User: An arginine sits among the valines and alanines of a helix in this binding site. The target is a Halorubraceae response regulator containing CheY-like receiver, AAA-type ATPase and DNA-binding domains, and the sequence may cover just one domain.

Target: MSAPKVLLVEDSEFMSMRVVDTLEDDHEMNLTAVKTAEAARTRIETGDFDVIVVNYELPDETGIEFADSLNDSGTEPEVPVILLTGRELEPIAKEASENGITEFVYKGDHAAAEMDVLANRINVVVDAYVNTSA

Starting minibinder, 91 residues: MSEEEILEKEITEKLEKIEKDANYYSDEIMDEILEKLRKFSKVASNERFYYIKFYIGFVLGYAYIKGVISDDTMVKFQFQLFDIFLSFLKQ

A model of the two together, with the target as the first chain:
């Protein structure tokens, strides 16, 4: 089975580097990182991704607005979207239910195993998406 | 109380106990939560289902970080949680 191709949309250089280093080195994933929703849309047009991981707060729009924009246009087959957020769950759940979020990972202050939780979610989502598409 | 409100309350009460004390977690309690989630998926509004689904996912991650759930068991429950979510989206 090939390594998951992950598009990471995260404007924090520090967080982006942590996610990329950990997921590529420890979990054998293939990451492409961009800092804005607009850059992400450009990369989606030019590349193949198995999953998109997007931070809720981006410089140009929210990660949920970004995910919604992918579902509204007659673009290529839908790619599952995982939202990263440290905000309160209830307001985010309302917005997500309206805008096509596939999965959600909460960013807490716990650094140690948080990347293992994210990697697990990516693998589960990608595996489930391939099986549904089969 | 509606069935939606009853099931939501039953699930959130257990999740809150785990969040307050990770040692309250057990695989049996999580099995109960997921069975209630299957019922909840049939009566819940989109907003309330997403909230409860996300809250369960958060608590699973929390339990893993606290070391009270094994890797294999976390993966199993995440697959079950995601399966319930996909079924919800198809209805």
């Amino acid at each position: 089975m090939s390594a998951p191709k992950v598009l990471l949309v995260e404007d924090s250089e520090f967080m982006s580097m942590r996610v990329v280093d950990t997921l590529e080195d420890d979990h054998e994933m293939n990451l492409t990182a961009v800092k804005t929703a607009e850059a992400a849309r450009t990369r989606i047009e030019t590349g193949d991704f198995d999953v998109i991981v997007v931070n809720y707060e981006l410089p140009d729009e929210t990660g949920i607005e970004f995910a919604d924009s992918l579902n509204d246009s007659g673009t290529e087959p839908e790619v599952p979207v995982i939202l990263l957020t440290g905000r309160e769950l209830e307001p985010i759940a309302k917005e997500a239910s309206e805008n096509g979020i596939t999965e959600f990972v909460y960013k807490g202050d716990h650094a140690a195993a948080e990347m293992d939780v994210l990697a697990n979610r990516i693998n589960v989502v990608v595996d489930a998406y391939v099986n549904t598409s089969a | 109380m509606s069935e939606e409100e009853i099931l939501e309350k039953e699930i959130t009460e257990k999740l809150e106990k785990i969040e307050k004390d990770a040692n309250y977690y057990s695989d049996e309690i999580m099995d109960e939560i997921l069975e209630k989630l299957r019922k909840f998926s049939k009566v819940a509004s989109n907003e309330r289902f997403y909230y409860i689904k996300f809250y369960i996912g958060f608590v699973l991650g929390y339990a893993y970080i606290k070391g009270v759930i094994s890797d294999d068991t976390m993966v199993k429950f995440q697959f079950q949680l995601f399966d319930i979510f996909l079924s919800f989206l198809k209805q």

How are the mutants judged?

Reply: Each carries a replacement in the binder and is compared with the best design so far. All structures and effects on binding come from computation, not experiment.

User: Does binding get worse or better with F82N?

Reply: Worse, the prediction says. Phe82, on binder helix 4, rests against the target's Thr102, Val125 and Ala128. The mutant has no reliable pose, but a small, polar asparagine is probably a poor cover for this largely nonpolar patch.

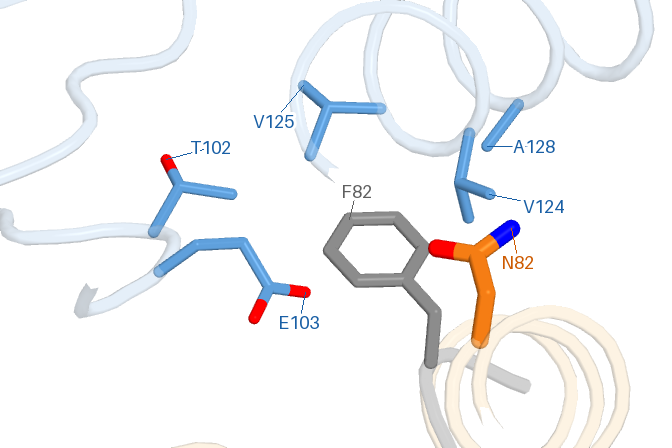
F82N, with the old side chain gray, the new one orange, and target residues including Thr102, Val125 and Ala128 blue. Here and below, any dashes link polar atoms that lie close in one sampled model; the text goes by what most predictions agree on, which may be fewer bonds.

User: What happens to binding if we go with Y51K?

Reply: Predicted binding gets much weaker. Tyr51, on binder helix 3, lies against the target's Leu89 and Glu90. Lysine could in principle pair with that glutamate, yet the mutant cannot be placed with confidence, suggesting that the ring's broad surface matters more.

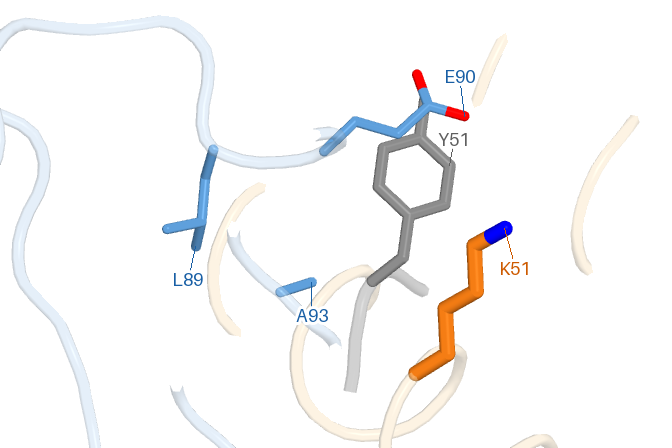
Y51K beside target Leu89, Glu90 and Ala93.

User: Classify the effect of L86V on affinity: enhancing, neutral or detrimental?

Reply: Strongly detrimental, as modelled. Leu86, on binder helix 4, only grazes the target's Ala128 and Thr132, and the mutant's pose is uncertain. Such light contacts don't explain the loss, though valine's poorer fit to helices may contribute.

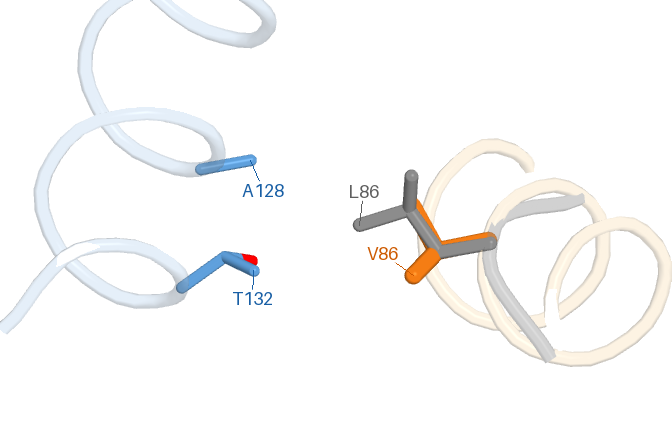
L86V laid onto the earlier design's pose, near target Ala128 and Thr132.

User: Is binding better or worse with F54R?

Reply: It is expected to be far worse. Phe54, on binder helix 3, nestles against the target's Ala93, Ala96 and Phe104. No dependable pose emerges with arginine, plausibly because it brings a charge into a hydrophobic spot.

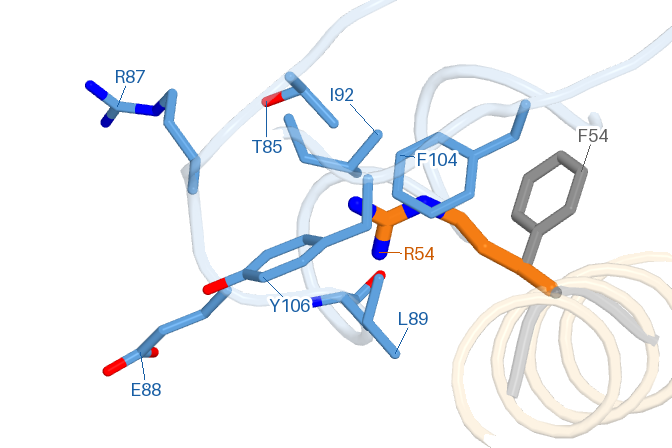
F54R overlaid on the earlier pose, with target residues including Leu89, Phe104 and Tyr106.

User: What happens with Y51R?

Reply: Computed binding weakens sharply. The binder gives up the ring that covers target Leu89 and Glu90, and its placement becomes unclear. As with lysine, a flexible, positive side chain seems a poor substitute for aromatic packing.

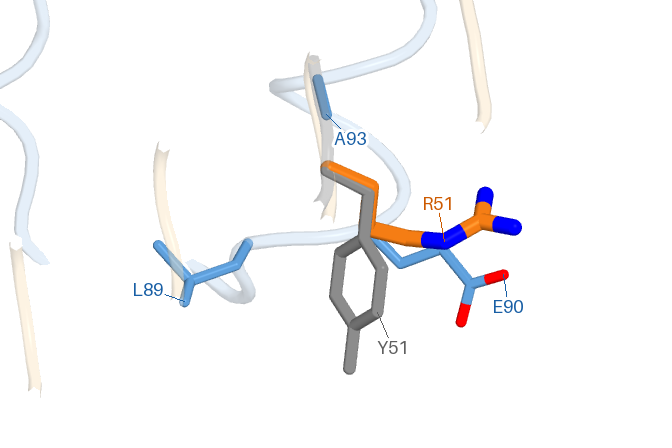
Y51R overlaid on the earlier pose, beside target Leu89, Glu90 and Ala93.

User: Is F82Y enhancing, neutral or detrimental?

Reply: Detrimental in the prediction, so the starting design stays. Tyrosine adds only a hydroxyl to the ring that meets target Thr102, Val125 and Ala128, yet no convincing pose results. Together with the asparagine mutant, this suggests that the patch disfavors polar groups.

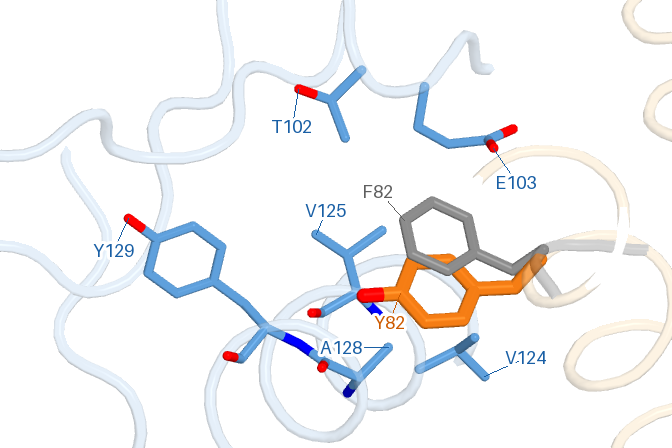
F82Y overlaid on the earlier pose, with target residues including Thr102, Val125 and Tyr129.

User: Does D71Y make binding worse or better?

Reply: Far better, by prediction. Asp71, on binder helix 4, has no lasting contact with the target, whereas tyrosine lies against target Asp116 and Asn120. Elsewhere, binder Phe54 gains target Leu89 and Glu103, and binder Met74 gains target Val117. Binder Glu47 no longer sits near the like-charged target Glu90, although binder Tyr50 loses target Ala93. The added packing probably drives the gain, and D71Y is carried forward.

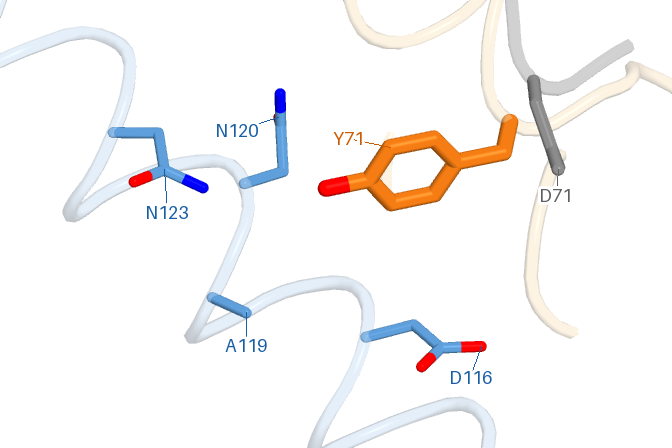
D71Y beside target Asp116, Ala119, Asn120 and Asn123.

User: What happens to binding if we add Y50L?

Reply: It is predicted to fall steeply. Tyr50, on binder helix 3, covers the target's Ala96 and Ser97. The mutant has no trustworthy pose; leucine may lack the reach and flat face to cover these small residues.

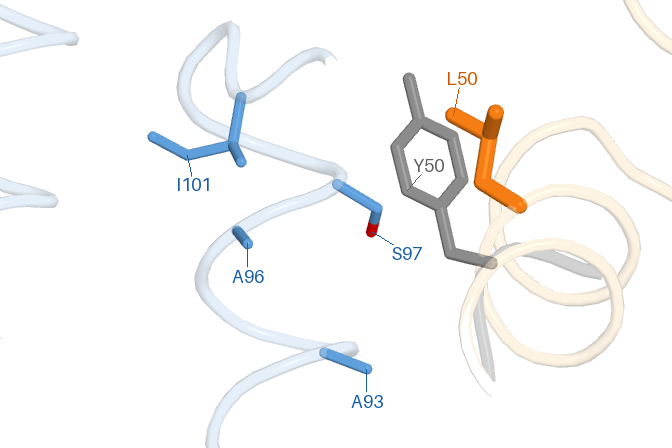
Y50L near target Ala93, Ala96, Ser97 and Ile101.

User: How would you classify K53A?

Reply: Highly detrimental to computed affinity. Lys53, on binder helix 3, forms a salt bridge with target Glu103 and a hydrogen bond to the backbone of target Thr102. Alanine can make neither, which may be why the mutant finds no clear pose.

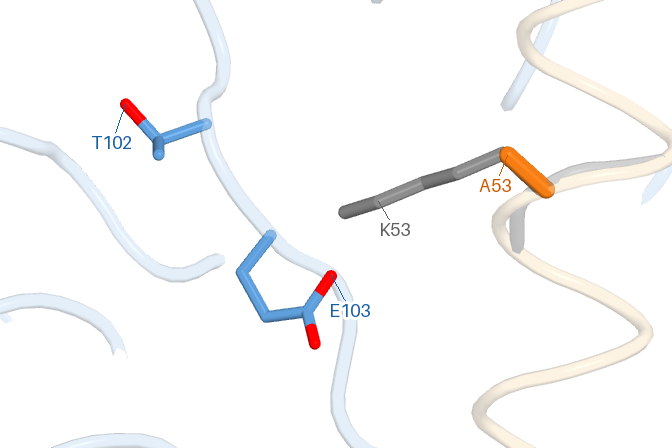
K53A overlaid on the earlier pose, beside target Thr102 and Glu103.

User: Worse or better with Y64E?

Reply: Much worse, as modelled. Tyr64, on binder helix 3, touches the target's Ala113 and Asp116 and hydrogen-bonds to the latter. The mutant's pose is unresolved, but glutamate would likely trade those contacts for repulsion from the aspartate.

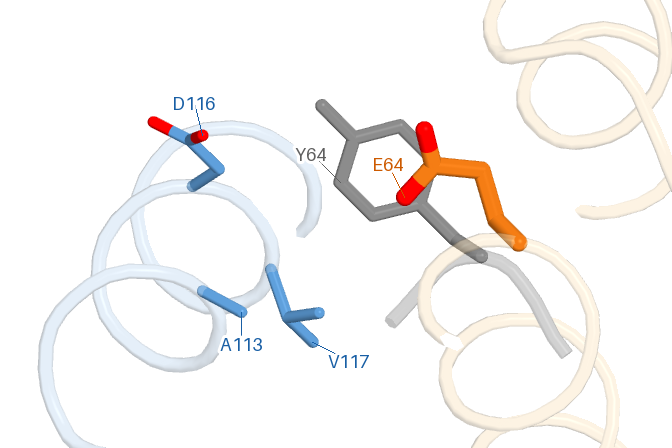
Y64E near target Ala113, Asp116 and Val117.

User: What does Y51R do now that the binder has Tyr71?

Reply: Predicted binding again gets much weaker. This time there is a pose to read: arginine keeps the tyrosine's contacts with target Glu90 and Ala93 but loses Leu89, and forms no salt bridge. Binder Arg48 also loses its bridge to target Glu90, and binder Phe85 leaves target Thr102. Covering the leucine looks like an important job of the ring.

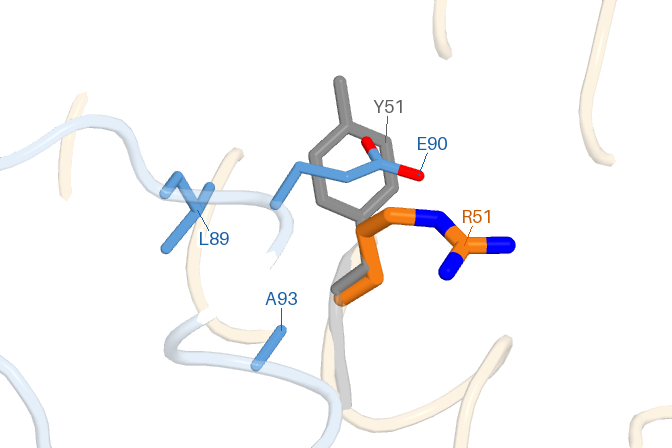
Y51R with target Leu89, Glu90 and Ala93.

User: Would you call Q78F enhancing, neutral or detrimental?

Reply: Very detrimental, by computation. Gln78, on binder helix 4, leans on target Arg121 and hydrogen-bonds to it. Phenylalanine touches target Glu103, Arg121 and Val124 but cannot make that bond. Among other shifts, binder Arg48, Tyr50 and Phe54 lose target Glu90, Ala96 and Leu89 respectively, so the bulky ring may unsettle the wider interface.

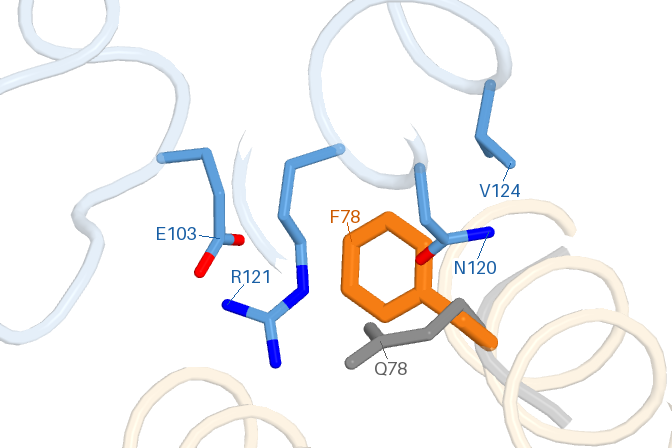
Q78F among target Glu103, Asn120, Arg121 and Val124.

User: What happens if we go with E47R?

Reply: Binding is expected to weaken greatly. Glu47, on binder helix 3, rests against target Lys94. Arginine would put a positive charge beside that lysine, though without a reliable pose the repulsion remains an inference.

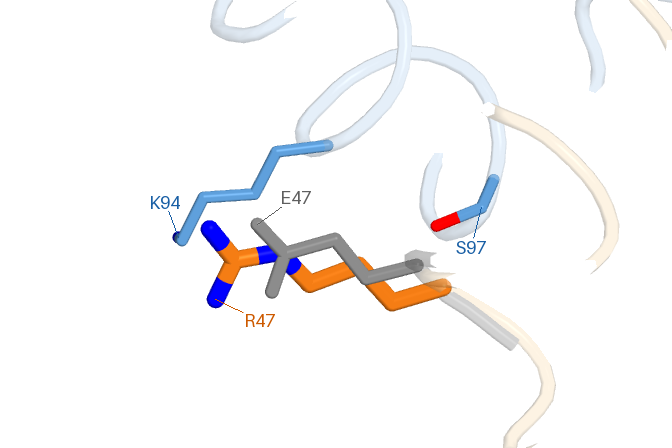
E47R near target Lys94 and Ser97.

User: Does binding get worse or better with G61D?

Reply: Better, according to the prediction. Gly61, on binder helix 3, scarcely reaches the target's Val117 and Arg121. Aspartate presses against the valine and forms a salt bridge with the arginine, while binder Val75 gains contact with target Asn120. This apparently outweighs the loss of backbone hydrogen bonds between binder Gly57 and target Arg121, and between binder Lys53 and target Thr102. G61D is kept alongside D71Y.

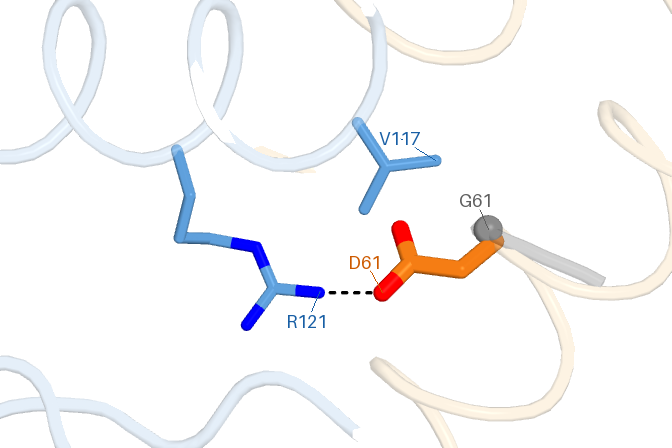
G61D beside target Val117 and Arg121.

User: What does F58R do to binding?

Reply: Nothing really; predicted binding is roughly unchanged. Phe58, on binder helix 3, contacts target Tyr106, while arginine contacts target Leu89 instead. The new contact may offset the lost one, and the best design so far retains phenylalanine.

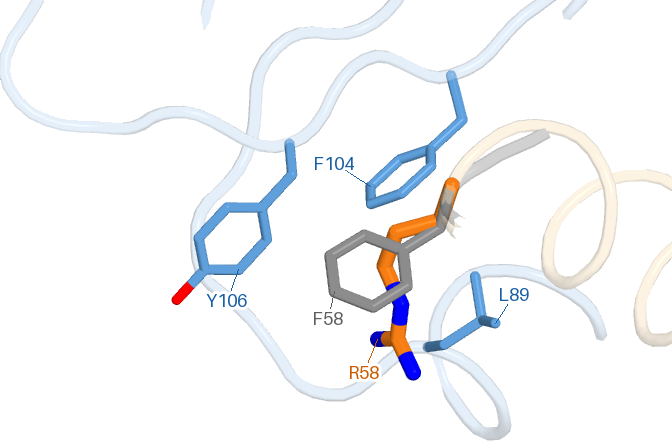
F58R near target Leu89, Phe104 and Tyr106.

User: Classify V75D: enhancing, neutral or detrimental?

Reply: Enhancing, as computed. Val75, on binder helix 4, simply touches target Asn120, whereas aspartate hydrogen-bonds to it, probably a better match for a polar amide. Binder Ile65 also gains target Glu114, while binder Phe79 loses target Val124 and Asp127. V75D joins the best design so far.

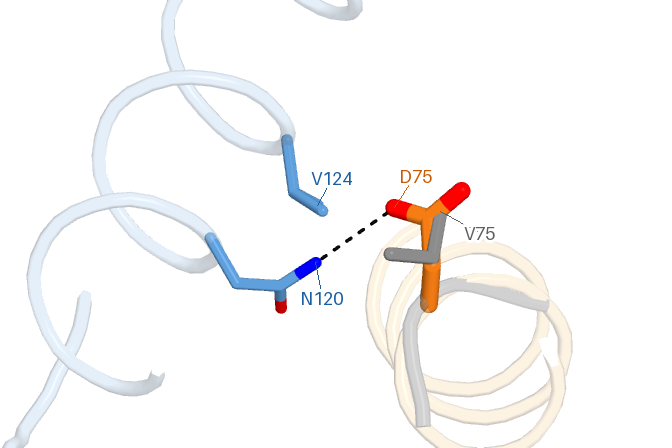
V75D beside target Asn120 and Val124.

User: Is binding worse or better with Q78R?

Reply: Far worse, in the prediction. In this design binder Gln78 only brushes target Glu103, Asn120, Arg121 and Val124. Arginine forms a salt bridge with target Glu103 but also lies against the positive target Arg121. Repulsion may contribute, and since phenylalanine fares badly too, room for a larger side chain may be limited.

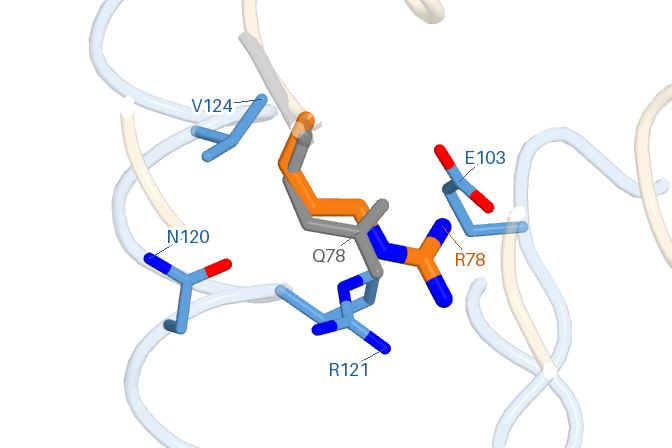
Q78R among target Glu103, Asn120, Arg121 and Val124.

User: Which design ranks highest overall?

Reply: The one with G61D, D71Y and V75D. Its predicted binding is far better than the starting design's, and its interface is modelled with confidence.

Its sequence: MSEEEILEKEITEKLEKIEKDANYYSDEIMDEILEKLRKFSKVASNERFYYIKFYIGFVLDYAYIKGVISYDTMDKFQFQLFDIFLSFLKQ

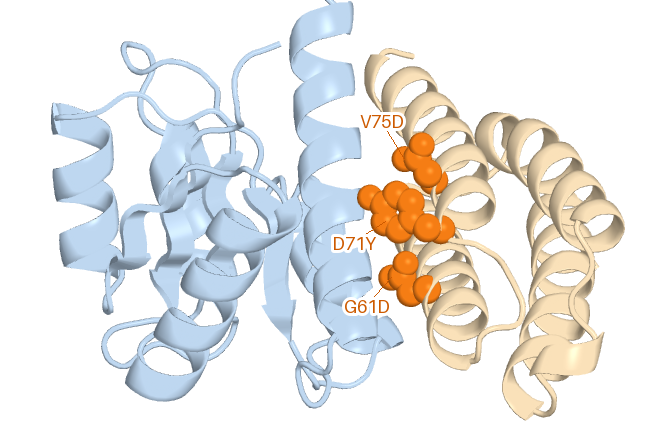
The whole complex, with the target pale blue, the binder pale orange, and the side chains from G61D, D71Y and V75D as orange spheres.

User: What does this target want from a binder?

Reply: The predictions favor aromatic packing from binder helices 3 and 4. The binder's Tyr50, Tyr51 and Phe54 cover the target surface around Leu89, Ala93, Ala96 and Phe104. Its Tyr64 and Tyr71 meet target Asp116, and its Phe82 supplies a nonpolar ring near target Val125.

They also favor well-matched polar partners: binder Lys53 for target Glu103, binder Asp61 for target Arg121, and binder Asp75 for target Asn120. The binder's Glu47, Gln78 and Leu86 are preferred to the alternatives tried, while its position 58 tolerates arginine.

They argue against trading the rings at binder positions 50, 51, 54 and 64 for the smaller or charged side chains tried, adding polarity at 82, putting bulk at 78, or placing a positive charge beside the target's Lys94 or Arg121.